A binder for this site on a bacterial phage baseplate protein has several kinds of chemistry to satisfy at once: a strand with backbone groups available for hydrogen bonding, a helix that mixes greasy side chains with glutamates, and loops that are partly polar and partly hydrophobic.

The target sequence is: MELYPLTLNGLPGPELLAQIEREVSKEKKRPLTDKVSAKCSPRMAYQISARLTLFTTADQETTLAAAREAINTWTRSRQTRLGQDIVPNQIIKVLQVDGVYDVALDMPAKKVLQAHEWAECTAIDVTIAGVSDG

The starting design, a 68-residue minibinder, is: NPHFPGPIVIEYGPAARALSRRARRRLRKRVLRIIIRVFRRNLPRYSPEQRRALERNIRMIEEEIRAQ

Predicted starting complex, target first:
């Protein structure tokens, strides 16, 4: 039986893993007869690179700041759980804040994670590439 | 949420995989309660910011236990 704990402080250190493994292993009651191992999840790093086209009526600085805040908040929320797939269309949806005409997502590509894997966003690069009357 | 794994993932061994769905849920709850106990014991070792985050973890796990 393999345990993959994630904390809101990130991936667990070796001391916390050793304590979890020891305490769960001490619980030798039925049906817990499998060998217990507490493991650090594999880190699946990705980056977000996106180019926004804004409506000509949008305040560019305010709209860009709102889009950046939305995607930063979204990535932090996703990083509280294991097995969160990397899905371009979900990222595009988050970046579609008021004033955004279109989103061109250059990275990431879609990646399906195993349940025990941890997706970490290591960089976010969101820029304005143009405007549209639309 | 049954569509999203929580902050604790368990890959079961052969004995646990042979259990009924109900018995495996009870096993998971038991394991999660032990993990919460370990998290609580470690709270004093963390900064106030890290402690608040770990307390949120504990509440999320407790909610999972109640929902099963």
């Amino acid at each position: 039986m393999e345990l993959y704990p994630l904390t809101l402080n990130g991936l667990p250190g070796p001391e916390l893993l050793a304590q979890i493994e020891r305490e769960v292993s001490k619980e030798k009651k039925r049906p817990l007869t499998d060998k217990v191992s507490a493991k650090c999840s594999p880190r699946m790093a990705y980056q977000i690179s996106a180019r926004l086209t804004l409506f000509t009526t949008a305040d560019q600085e305010t709209t860009l700041a709102a889009a950046r805040e939305a995607i930063n908040t979204w990535t932090r929320s996703r990083q509280t759980r294991l097995g969160q797939d990397i899905v371009p269309n979900q990222i595009i949806k988050v970046l579609q804040v008021d004033g955004v005409y279109d989103v061109a997502l250059d990275m990431p590509a879609k990646k399906v994670l195993q349940a025990h894997e941890w997706a970490e966003c290591t960089a976010i690069d969101v820029t304005i590439a143009g405007v549209s009357d639309g | 949420n049954p569509h999203f794994p929580g902050p604790i993932v368990i890959e079961y061994g052969p004995a646990a995989r042979a259990l009924s769905r109900r018995a495996r849920r009870r096993l998971r709850k038991r394991v999660l309660r032990i993990i919460i106990r370990v998290f609580r014991r470690n709270l004093p070792r963390y900064s106030p910011e890290q402690r608040r985050a770990l307390e949120r973890n504990i509440r999320m796990i407790e909610e999972e236990i109640r929902a099963q």

The binder pairs its strand with the target's strand, lays its second helix against the target's helix, and brings its third helix up to the target loop from L6 to N9. All structures and effects on binding described here are computed, not measured. Each round mutates the best design so far and is compared with it.

Round 1 makes G13->A + I34->E + Q50->I, and the result is predicted to bind far worse. Beforehand, binder I34 lies against the target's E23, V24 and E27, binder Q50 meets target N9, and binder G13 grazes target M1 and D34. The mutant cannot be placed reliably, so its contacts are unknown. A glutamate beside target glutamates suggests repulsion, but the mutations are not tested separately.

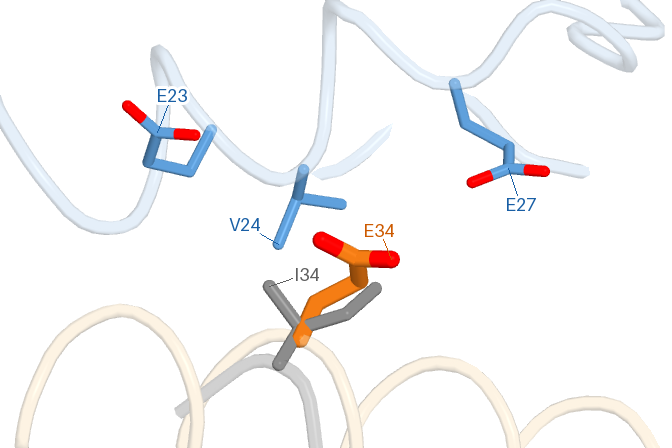
I34->E beside target E23, V24 and E27, with the old side chain in gray, the new one in orange and target residues in blue. Here and below, any dashes link polar atoms that lie close in one sampled model; some don't hold up in repeat predictions, and the text doesn't count them.

Round 2, P7->I + R45->Y, scores below the starting design. Binder residue 7 keeps its backbone hydrogen bond to target L6, but its side chain now meets target R81 instead of L6. In the second helix, tyrosine gives up the salt bridge from R45 to target E15 and finds no lasting partner. Either change could account for the drop.

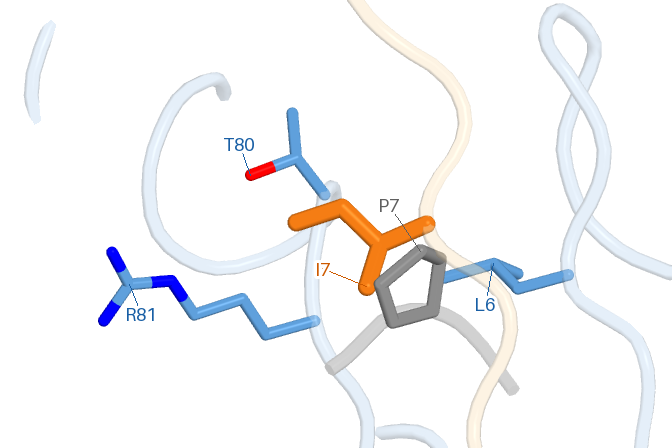
P7->I with target L6, T80 and R81.

In round 3, A16->V + F39->Y reduces predicted binding. Binder V16 touches target D34 but lacks the backbone hydrogen bond that alanine makes, and neighbouring A15 loses its bond too. Binder Y39 rests on target T7 and L16 as phenylalanine does. Its added hydroxyl may be unwelcome near a leucine, though this pair cannot establish that.

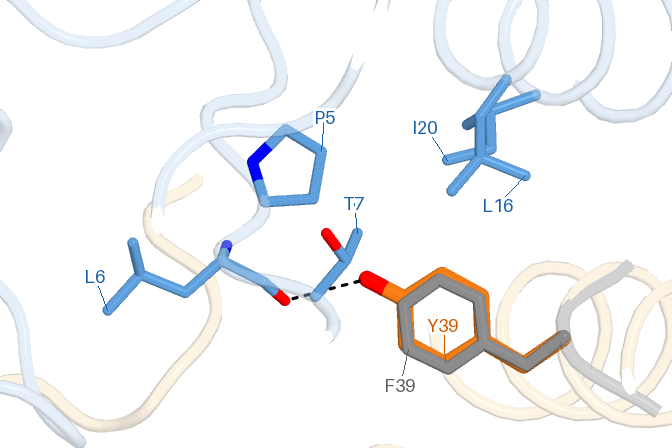
F39->Y among target P5, L6, T7, L16 and I20.

Round 4 tries I8->V + L19->K + R45->K, and predicted binding is essentially unchanged. The binder's shorter V8 hardly reaches target P5, and K19 lets go of target P31, while binder G6 gains a backbone hydrogen bond to target L82. Binder K45 preserves the salt bridge to target E15, as a positive side chain can. Gains and losses may cancel, and the starting design stays.

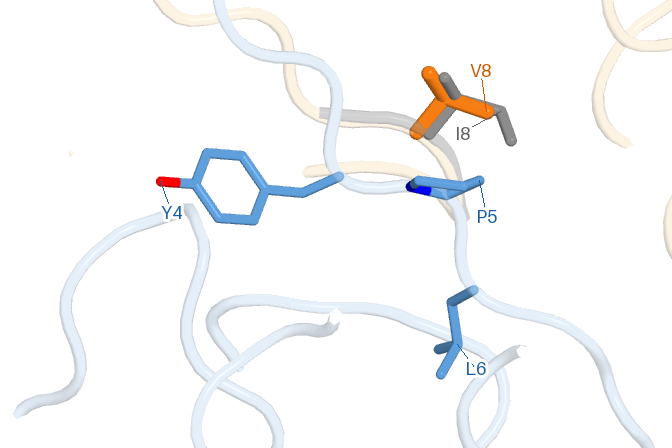
I8->V next to target Y4, P5 and L6.

Round 5, V9->L + E11->K, gives a better predicted binder. Both strand positions keep their backbone pairing, with target Y4 and E2 respectively. Leucine still lies against target Y4, A115 and H116, though no longer L82. Lysine removes a negative charge from beside target E2 and rests along target Y4 and H116. Relief of repulsion is a plausible cause, but leucine may contribute. Both mutations are carried forward.

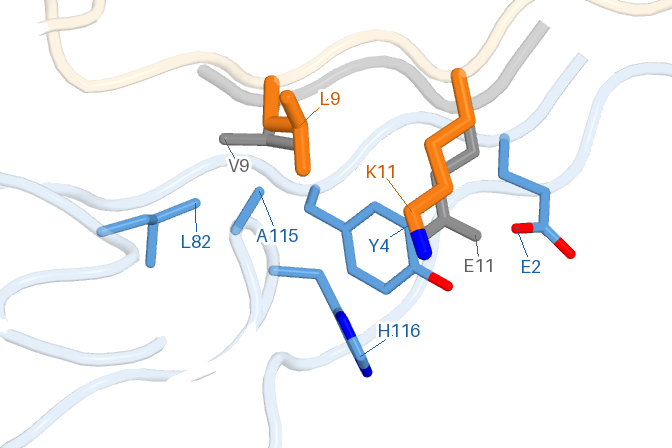
V9->L + E11->K with target E2, Y4, L82, A115 and H116.

Round 6, L9->V + K11->E + N57->Q, ranks lower than the best design so far. The strand reverts, returning a glutamate to the neighbourhood of target E2. In the third helix, N57 hydrogen bonds to the backbone of target L6 and L8, whereas the longer glutamine keeps only the bond to L6. The reversion alone could explain a drop, so the cost of glutamine is uncertain.

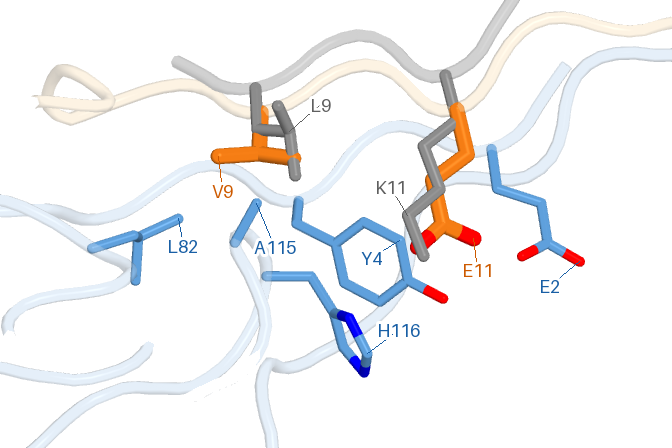
L9->V + K11->E with target E2, Y4, L82, A115 and H116.

With A15->R + Q50->Y, round 7 is predicted to bind worse. Binder R15 retains the backbone hydrogen bond to target D34 and also leans against that residue. Binder Y50 trades its hydrogen bond and packing at target N9 for similar contacts at T7, which binder F39 stops touching. The tyrosine may be crowding F39, although its effect is not isolated.

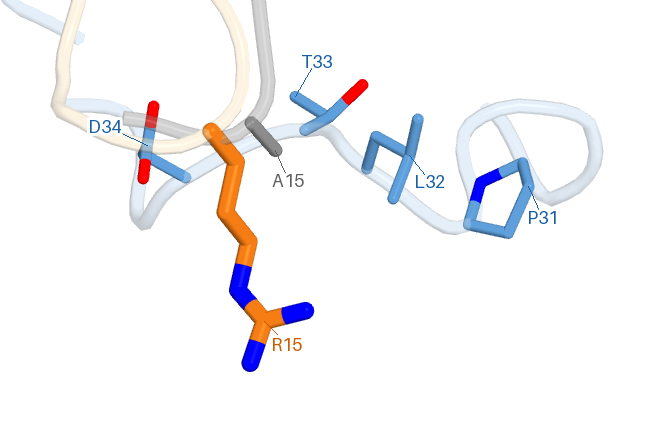
A15->R near target P31, L32, T33 and D34.

Round 8 makes F39->W alone and yields a poorer predicted binder. Tryptophan keeps target T7 and L16 and reaches I20 as well, but binder N57 loses its hydrogen bond to the backbone of target L6. The bigger ring appears to gain its contact at the expense of the fit nearby.

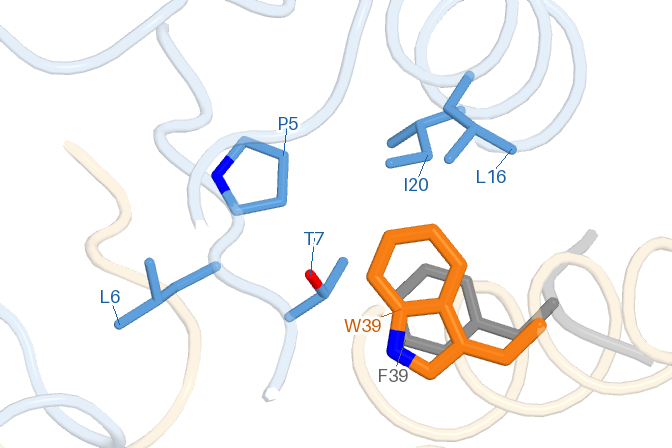
F39->W among target P5, L6, T7, L16 and I20.

Round 9, L9->V + K11->E + A53->V, scores below the best design so far. Binder E11 again sits near the like charge of target E2. Binder A53 fits against target L8, whereas the branched valine only brushes target T7. As in round 6, the strand reversion obscures what the accompanying mutation does.

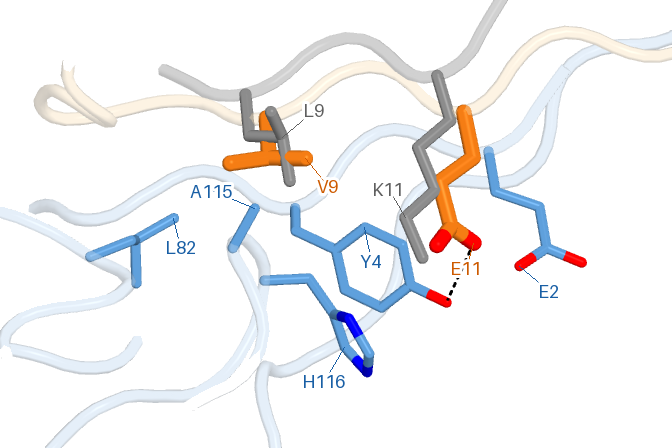
L9->V + K11->E beside target E2, Y4, L82, A115 and H116.

Round 10 introduces I34->K, and predicted binding is improved. Lysine touches the same target residues as isoleucine: E23, V24 and E27. Its hydrocarbon stem can cover the valine while its positive tip probably complements the glutamates, although no salt bridge is seen. That reading also fits the large drop in round 1, which includes the opposite charge here. K34 is kept.

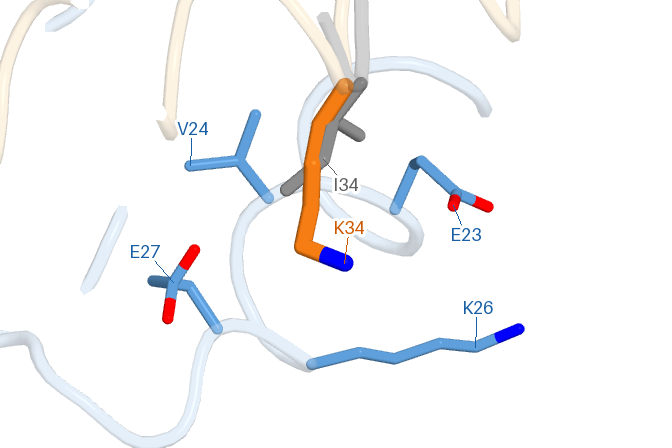
I34->K with target E23, V24, K26 and E27.

Round 11, F4->G, ranks about level with the best design so far. The binder's phenylalanine only skims target Q84. With flexible glycine in its place, the loop forms backbone hydrogen bonds from G4 to target R81 and from G6 to target L82. However, binder P7 loses its packing against target L6, and binder N57 its bond to target L8. The mutation is not kept.

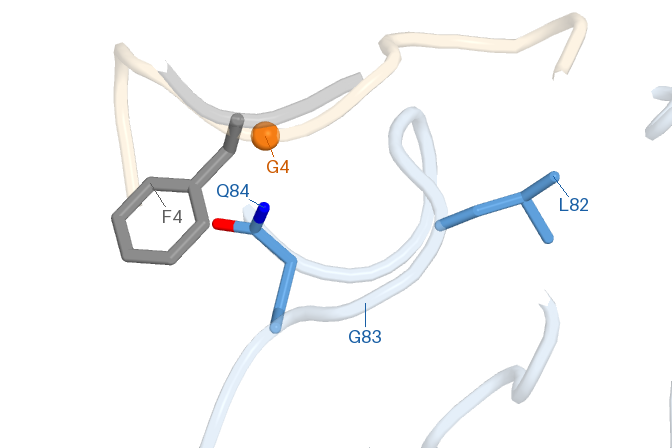
F4->G near target L82, G83 and Q84.

In round 12, F4->G + A16->V leaves predicted binding about the same. The binder loop again bonds to target R81 and L82. Binder V16 lies against target P31 and D34, while the backbone bonds from binder positions 15 and 16 to D34 disappear. Set beside round 11, valine looks roughly neutral, which hints that tyrosine is the liability in round 3. Neither mutation is retained.

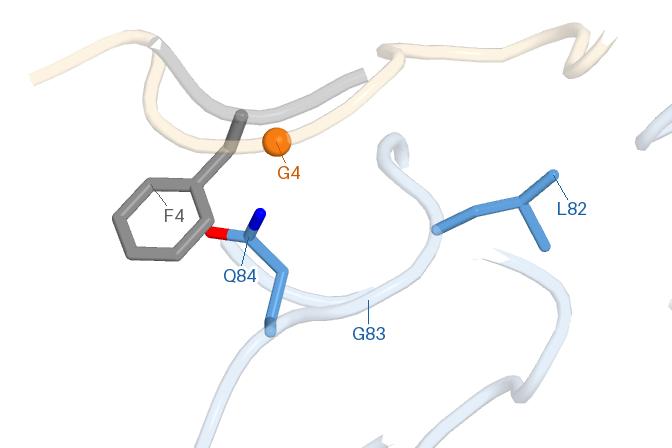
F4->G alongside target L82, G83 and Q84.

Round 13, P7->F, scores on a par with the best design so far. Phenylalanine keeps both the backbone hydrogen bond and the side-chain contact with target L6, unlike the isoleucine of round 2. This position seems able to accept quite different shapes, but with no clear gain, proline stays.

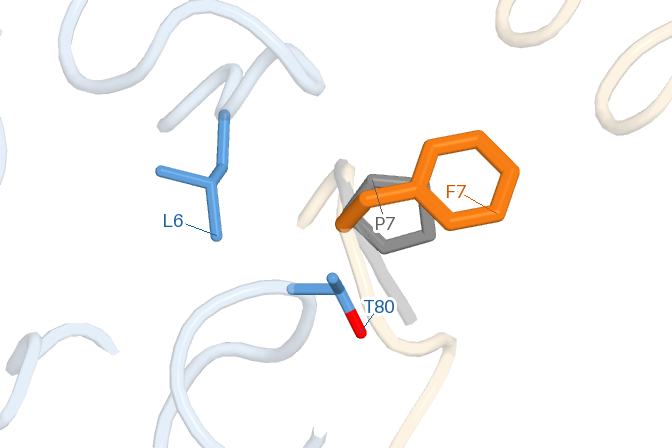
P7->F with target L6 and T80.

Round 14 makes G6->A + L19->R + I65->L, and the design ranks higher. Binder positions 6 and 65 have no persistent target contact before or after, and R19 rests on target P31 as leucine does. Elsewhere, binder M60 picks up a contact with target L8 that is also seen in the starting design. The contacts do not clearly explain the gain, and all three mutations go forward together.

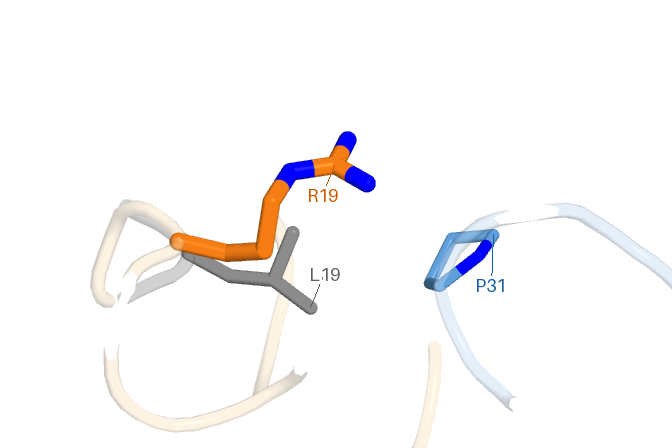
L19->R beside target P31.

In round 15, F39->T greatly reduces predicted binding. The small, polar threonine loses the ring's contacts with target T7 and L16, and the binder shifts on the target. Binder P7 no longer lies against target L6, and binder K11 parts from target H116. Together with the tryptophan and tyrosine results, this suggests a space suited to a nonpolar ring of phenylalanine's size.

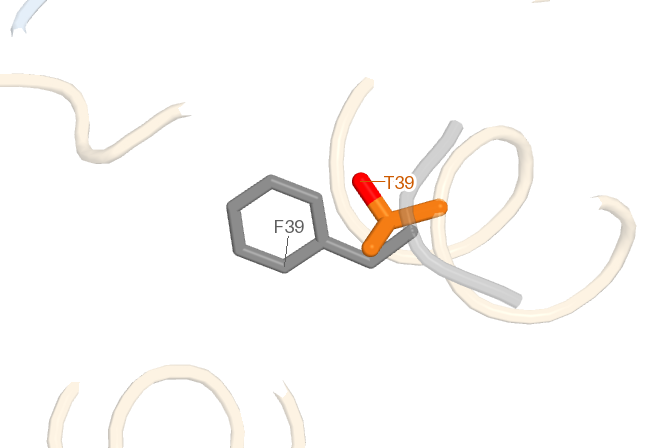
F39->T, with the old binder laid onto the new pose and no target residue close enough to be drawn.

Round 16, A16->I + Y46->F + N57->R, is a far poorer predicted binder. Binder I16 exchanges a backbone hydrogen bond for packing against target P31 and D34, and binder F46 loses the tyrosine's faint touch on target N9 and L16. Arginine at 57 bonds to the backbone of target T7 in place of L6 and L8. It may be too long to reproduce asparagine's geometry, though the other mutations could share the blame.

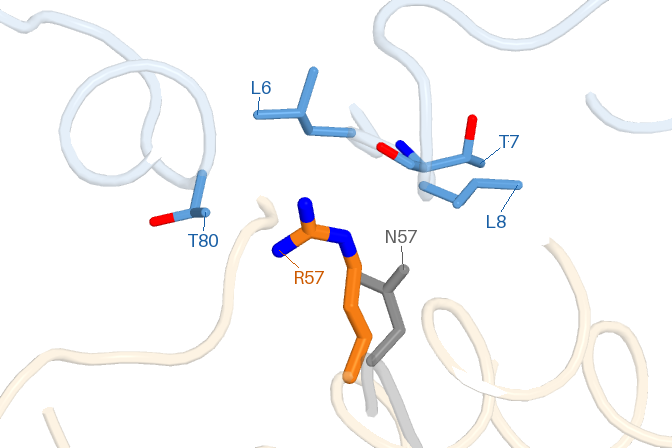
N57->R with target L6, T7, L8 and T80.

Round 17 combines R19->M + A53->L + N57->L and scores far below the best design so far. Binder M19 still touches target P31, and binder L53 spreads over target L8, N9 and L11. Leucine at 57 sits against target L6 and L8, but its side chain cannot hydrogen bond. Covering backbone groups without offering them a partner is generally costly, and may outweigh the added packing here.

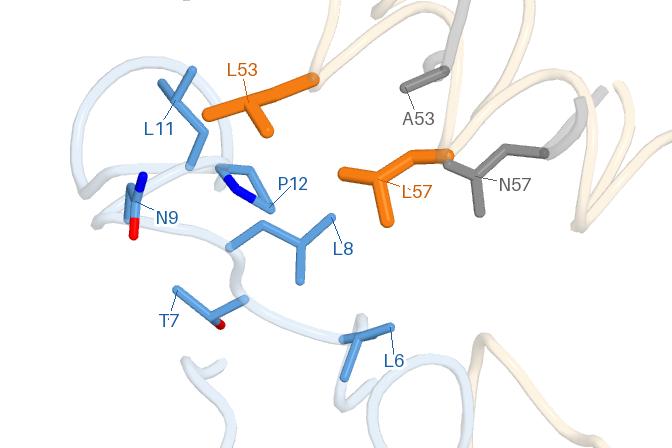
A53->L + N57->L with target L6, T7, L8, N9, L11 and P12.

Round 18, M60->I, is predicted to bind far worse. Binder M60 reaches target L8, whereas isoleucine finds no stable contact, and binder Q50 loses its packing against target N9. Both side chains are hydrophobic, so shape is the likely issue: methionine is long and flexible, while isoleucine is shorter and branches next to the backbone.

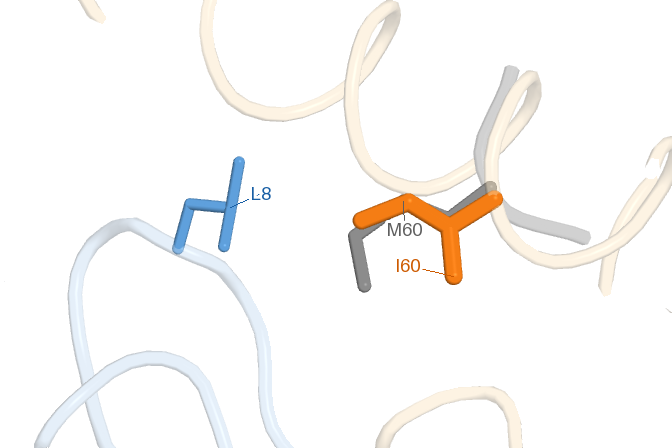
M60->I beside target L8.

The best design overall comes from round 14 and carries G6->A + V9->L + E11->K + L19->R + I34->K + I65->L. It is predicted to bind far better than the start, and its interface is modelled with confidence.

Its sequence is: NPHFPAPILIKYGPAARARSRRARRRLRKRVLRKIIRVFRRNLPRYSPEQRRALERNIRMIEEELRAQ

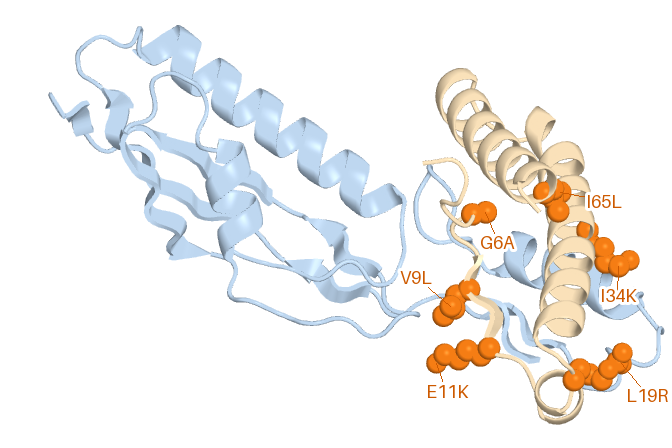
The whole final complex, with the target in pale blue, the binder in pale orange and side chains that differ from the start as orange spheres.

The predictions favor a binder whose residues 7, 9 and 11 pair through their backbones with target L6, Y4 and E2. Leucine at 9 and lysine at 11 are favored as a pair. Along the target's helix, they favor a hydrophobic centre with a positive rim: binder V31, I35, V38 and F39 cover target L16, I20 and V24, binder K34 lies by target E23 and E27, and binder R37, R41 and R45 form salt bridges to target E23 or E15. Acidic residues at binder positions 11 and 34 are best avoided.

Around the target loop from L6 to N9, the preference is for exact fit. Single mutations support phenylalanine at binder position 39 over both tryptophan and threonine, and methionine at 60 over isoleucine. Glutamine at 50, a small alanine at 53 and a backbone-bonding asparagine at 57 also look worth keeping, although their replacements are tested only in combination. Binder positions 4, 7 and 16 each tolerate at least one substitution. Above all, the predictions discourage adding bulk or greasy surface at the price of hydrogen bonds to this loop's backbone.